Side-chain replacements in a minibinder for a Natronomonas gamma-glutamylcyclotransferase

The starting design is a 75-residue minibinder that lays two helices against gamma-glutamylcyclotransferase from Natronomonas. All structures here are computed, and every effect on binding is a prediction drawn from them, not a measurement.

Target sequence: MTDTGFPEGELGIIVIGSLLHRDELGYLFDGLPDRSARVRLDGYRRVFDAVADRRETVGDRRAVLNLHSADAWCNGVLVTDLSPREFGIYARRETTYRFEIVDSDAVTCYEHESVDPPDEIIVASDAPSHADVKPIPSYVKTCLSGARQWGETFYDEFLETTAVASGESLRSYLDIDRK

Starting binder sequence: MEDEEEYEEFRRRYYKSIISLFTIAKRVFNDEEELVELLREALDRDDARDLVDWLKNNDGDDFLIRILKRVLEED

The binder's first helix follows a target loop and the strand after it, where binder S17 and S20 hydrogen-bond to the backbone of target Y97 and F99. Binder L21, I24, V28 and F29 cover a largely nonpolar surface that includes target L11, F87 and F99, and binder R27 forms a salt bridge with target E120. The second helix rests on the target helix running from P84 to R92, with binder E41 paired to target R85. Each candidate is made from the baseline, the best design up to that point, and compared with it.

The first candidate carries Y14M, and the predicted effect on binding is favorable. In the first helix, the tyrosine lies against target loop residue T95, which the methionine only grazes. A slimmer, more flexible side chain may be easier to accommodate here, but the contacts themselves do not explain the gain. M14 enters the baseline.

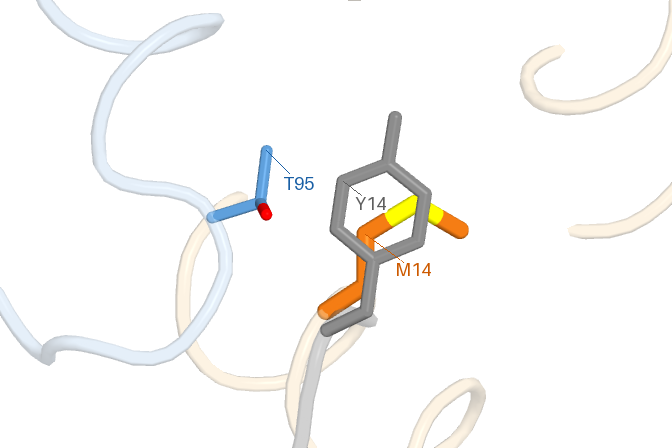
The Y14M replacement beside target T95, with the old side chain in gray, the new one in orange and the target in blue. Only one of the repeated predictions is pictured each time, with dashes for its possible hydrogen bonds; the text goes by what most predictions agree on, which may be fewer bonds.

With A25V, the modeled interface binds about as well as before. Valine turns alanine's glancing contact with target F87 into real packing, but binder I24 loses F87, and binder R27 and V28 lose contacts with target I101 and E120. The added bulk seems to trade one contact for another, and alanine stays.

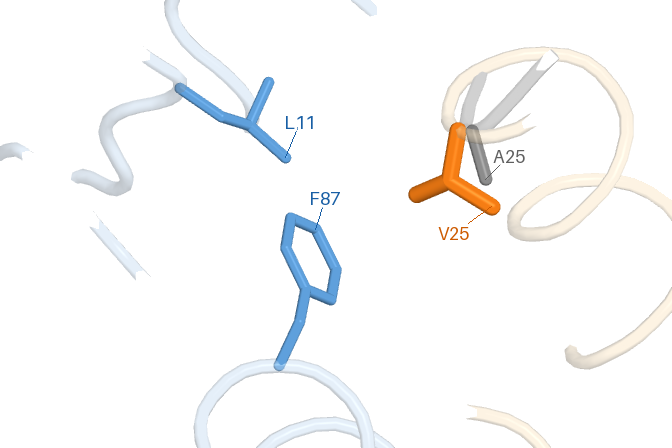
The A25V replacement with target L11 and F87.

The binder bearing L38F is predicted to stick to the target less well than the baseline. From the second helix, leucine rests on target P84 and F87. Phenylalanine keeps both and reaches G88, but the binder shifts, and its E41 loses a backbone hydrogen bond to target R92. The rigid ring probably fits only by displacing the binder, so leucine is retained.

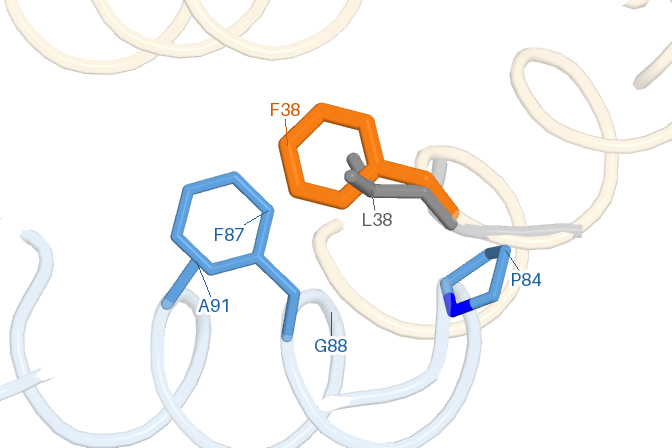
The L38F replacement with target P84, F87, G88 and A91.

The R13H/F29W candidate has a higher computed affinity than the baseline. Histidine keeps the arginine's contact with target P128 and adds T96. At the far end of the first helix, the baseline phenylalanine touches target S83 and P84, while the broader tryptophan also covers L11 and F87, though binder I24 and V28 lose some packing. Covering this nonpolar patch is a plausible benefit, but neither replacement is tested alone, so the credit cannot be assigned. Both are carried forward.

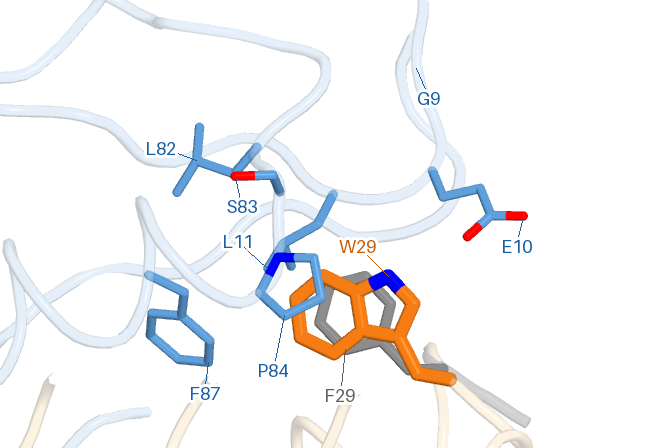
The F29W replacement among target residues including L11, S83, P84 and F87.

The predicted effect of S17L is detrimental. Leucine lies against target T95 and F99, but has no hydroxyl to maintain serine's hydrogen bond to the backbone of target Y97. Binder H13 picks up backbone hydrogen bonds to target T96 and Y97, yet these apparently do not make up for the loss of a small, well-placed polar group. Serine stays.

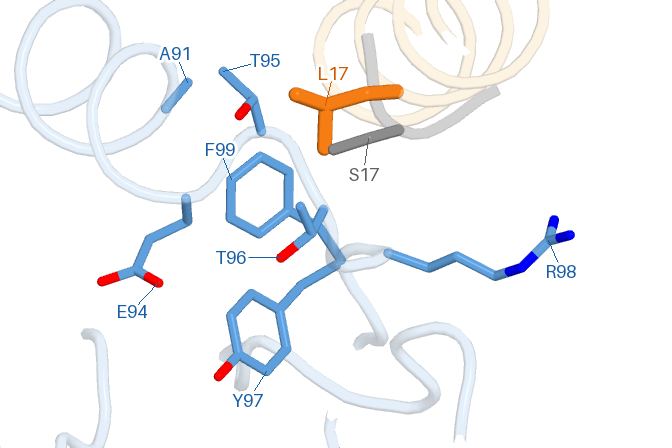
The S17L replacement beside the target segment from E94 to F99.

For the R40Y variant, the interface is expected to bind much as the baseline does. This second-helix arginine only brushes target R92, and tyrosine makes no lasting contact with the target. A distant salt bridge between binder E6 and target R61 also disappears, at no evident cost. Position 40 appears peripheral, and the baseline is unchanged.

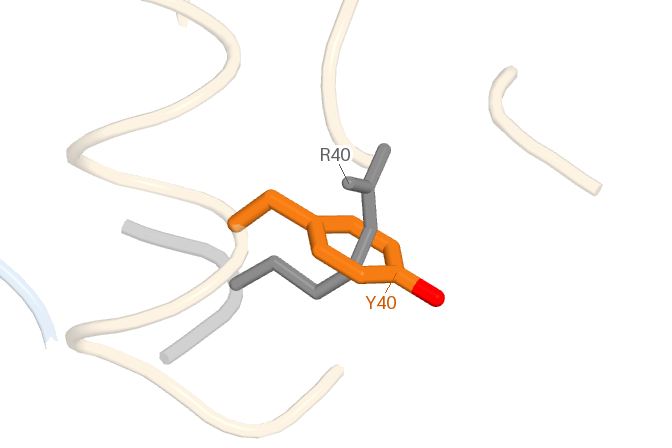
The R40Y replacement, with no target residue near enough to be drawn.

The binder bearing E6Q holds the target about as well as the baseline in the model. Removing this charge near the start of the first helix gives up the salt bridge to target R61 and leaves only faint contact with T57 and R61. Ion pairs at the rim of an interface compete with water and often contribute little, which may be the case here. The replacement is not adopted.

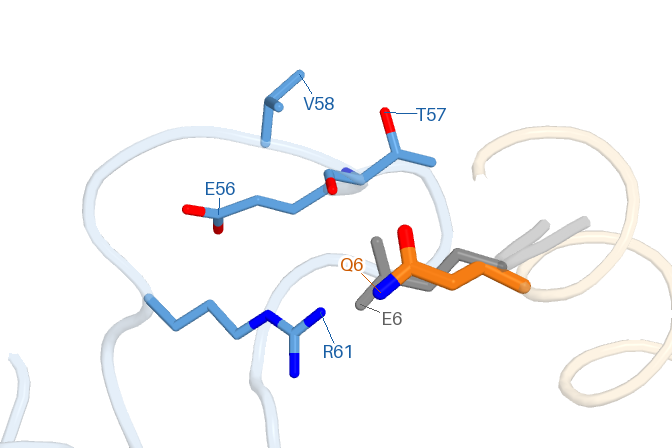
The E6Q replacement near target E56, T57, V58 and R61.

With A42K, predicted affinity falls below that of the baseline. Alanine, at the end of the second helix, sits on target G88, where the absence of a side chain allows a close approach. Lysine instead hydrogen-bonds to the backbone of target A91 and E94. The binder moves, and its H13, R27 and V28 lose contact with target T96, I101 and L11, respectively. The new bonds seem not to repay the disturbed fit, and alanine is kept.

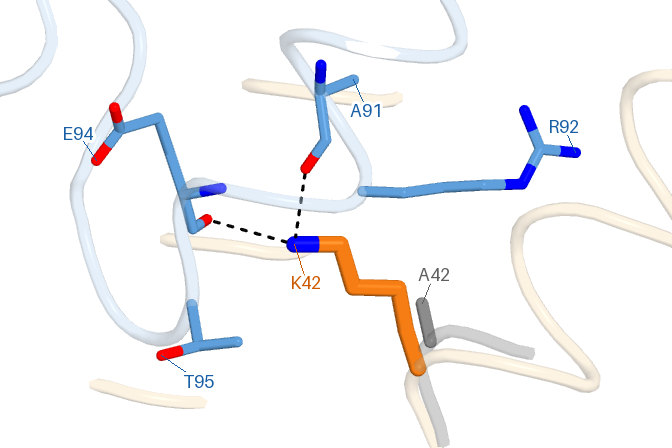
The A42K replacement with target A91, R92, E94 and T95, the old binder overlaid on the new pose.

The computed effect of L38Q on binding is unfavorable. Glutamine forms a hydrogen bond to target R92 but abandons leucine's packing against P84 and F87, and again the binder shifts. Taken with L38F, this suggests that the position needs both nonpolar character and roughly the size of leucine, which remains in place.

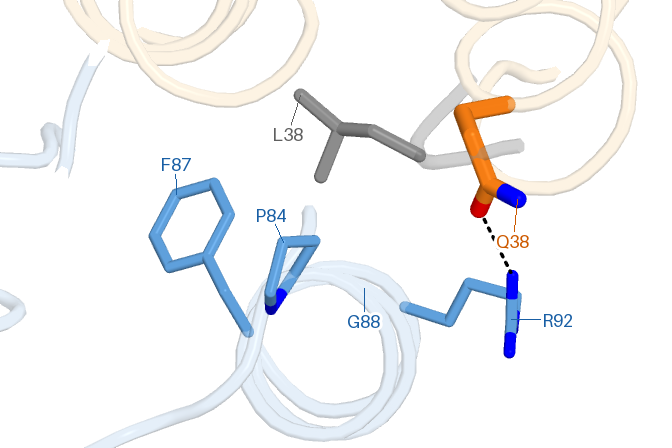
The L38Q replacement with target P84, F87, G88 and R92.

For the L21F variant, the modeled interface binds worse. In the middle of the first helix, leucine touches target F87, A91 and F99, and phenylalanine adds G88. On the second helix, however, binder L38 loses target F87 and binder E37 loses target R85. The ring may crowd a space that both helices share, so that its extra contact comes at its neighbors' expense. It is not carried forward.

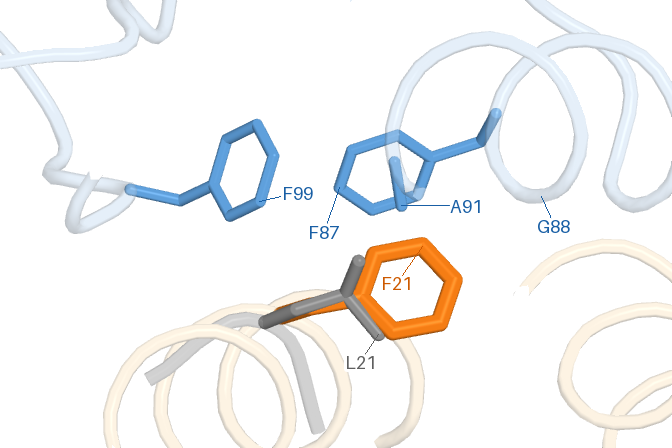
The L21F replacement with target F87, G88, A91 and F99.

The binder bearing E37D is predicted to stick about as well as the baseline. Glutamate lies alongside target R85, and the shorter aspartate scarcely reaches it. Since it is binder E41 that forms the salt bridge with this arginine, position 37 probably plays only a minor part. Glutamate stays.

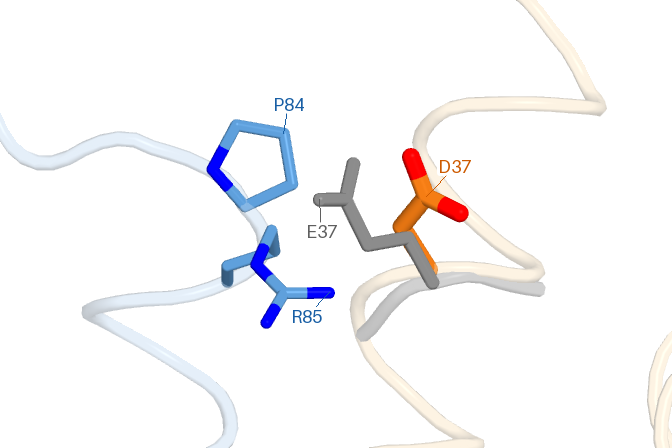
The E37D replacement beside target P84 and R85.

The S17V variant's expected affinity is lower than the baseline's. Valine contacts target F99 but, like leucine, cannot hydrogen-bond to the backbone of target Y97. Because even this compact nonpolar residue fares worse, the missing hydroxyl is a likelier common cause than bulk alone. Serine is again retained.

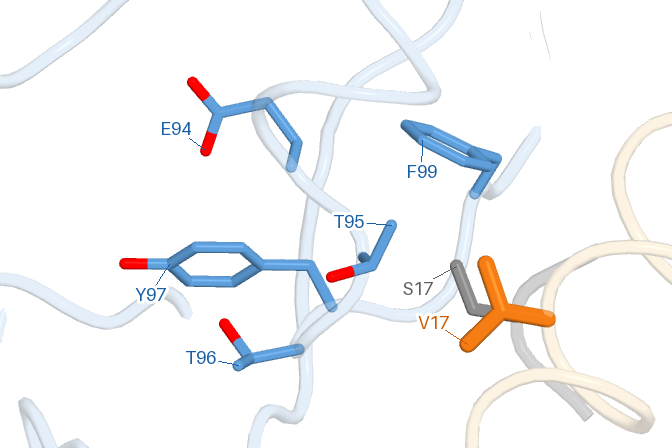
The S17V replacement with target E94, T95, T96, Y97 and F99.

The predicted effect of S17D/E41R is strongly detrimental. Aspartate loses the hydrogen bond to target Y97 and only skims the stretch from T95 to F99. Arginine still lies against target R85, G88 and I89, but it loses the backbone hydrogen bond to R92 and turns the salt bridge with R85 into a meeting of like charges. Either change could be costly, and their shares cannot be separated. Both are discarded.

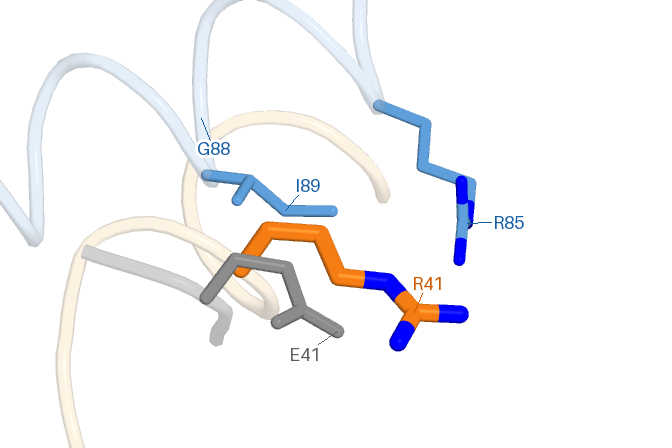
The E41R replacement with target R85, G88 and I89.

With A25Q, the interface is predicted to bind far worse. Alanine sits at the edge of target F87, but with glutamine the model finds no reliable placement for the binder, so there are no new contacts to interpret. One possibility is that a spot that tolerates valine cannot house a longer, polar side chain. Alanine remains.

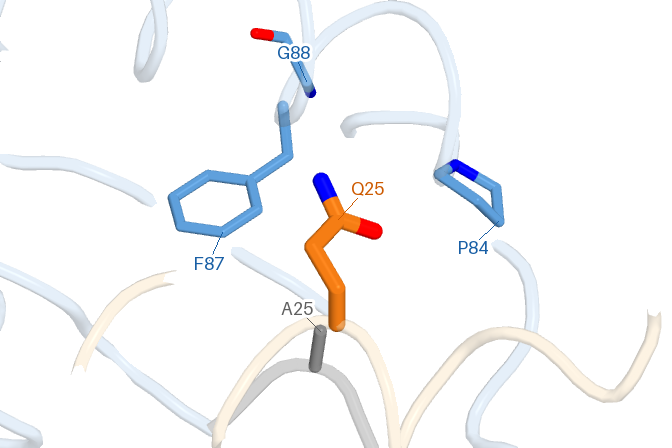
The A25Q replacement near target P84, F87 and G88.

The binder bearing E37G/E41D is computed to hold the target about as well as the baseline. Glycine gives up the contact with target R85, while aspartate preserves the salt bridge to it, the packing against G88 and I89, and the backbone hydrogen bond to R92. This fits the view that charge matters more than length at position 41 and that position 37 contributes little. The baseline stands.

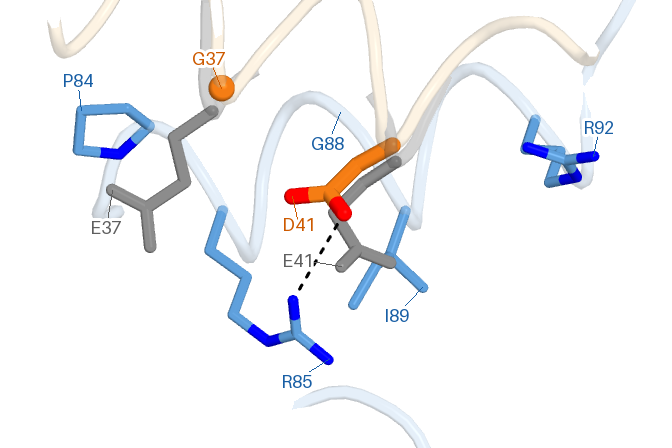
The E37G/E41D replacements with target P84, R85, G88, I89 and R92.

For L21A, predicted affinity is higher than that of the baseline. Alanine loses target A91 but still touches F87 and F99. Around it, binder I24 regains target F87, binder V28 regains target E120, and binder L38 exchanges target P84 for G88. Since phenylalanine here fares worse and alanine better, a small side chain probably lets the surrounding residues settle against the target. A21 is kept.

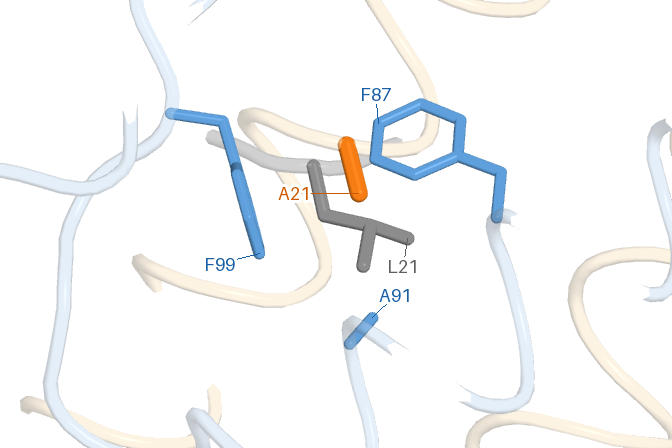
The L21A replacement with target F87, A91 and F99.

The best design overall therefore carries R13H/Y14M/L21A/F29W. It is predicted to bind far better than the starting design, and its interface is modeled with confidence.

Final binder sequence: MEDEEEYEEFRRHMYKSIISAFTIAKRVWNDEEELVELLREALDRDDARDLVDWLKNNDGDDFLIRILKRVLEED

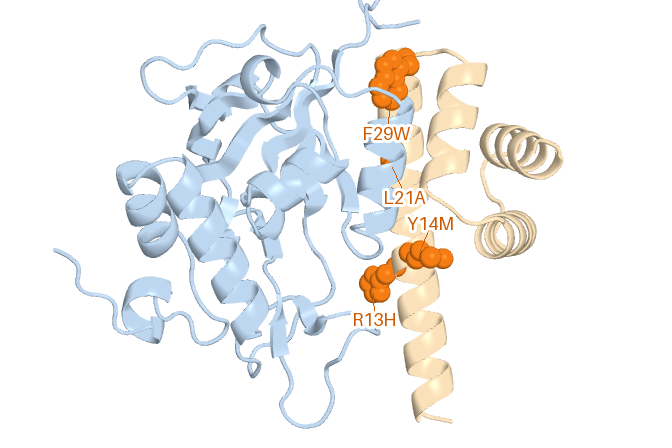
The final complex, with the target in pale blue, the binder in pale orange and the side chains that differ from the start as orange spheres.

For this target, the predictions favor a close nonpolar fit around its F87 and F99. On the binder, that means alanine at 21, a small nonpolar residue at 25, leucine at 38 and alanine at 42, opposite target G88. Binder I24 and V28 extend this surface, though neither is varied. Tryptophan at 29, covering target L11, P84 and F87, is favored as a pair with histidine at 13, and methionine is preferred to tyrosine at 14.

The polar anchors favored on the binder are serine at 17, bonded to the backbone of target Y97, and an acidic residue at 41, facing target R85. The bonds from binder S20 to the backbone of target F99 and from binder R27 to target E120 are present in the final model but untested. Binder positions 6, 37 and 40 appear tolerant. The changes to avoid are phenylalanine at 21 or 38, glutamine at 25 or 38, lysine at 42, loss of the serine at 17 and, probably, a positive charge at 41. At the center of this interface, a side chain that makes more contacts of its own can still lower predicted affinity, apparently by unseating its neighbors.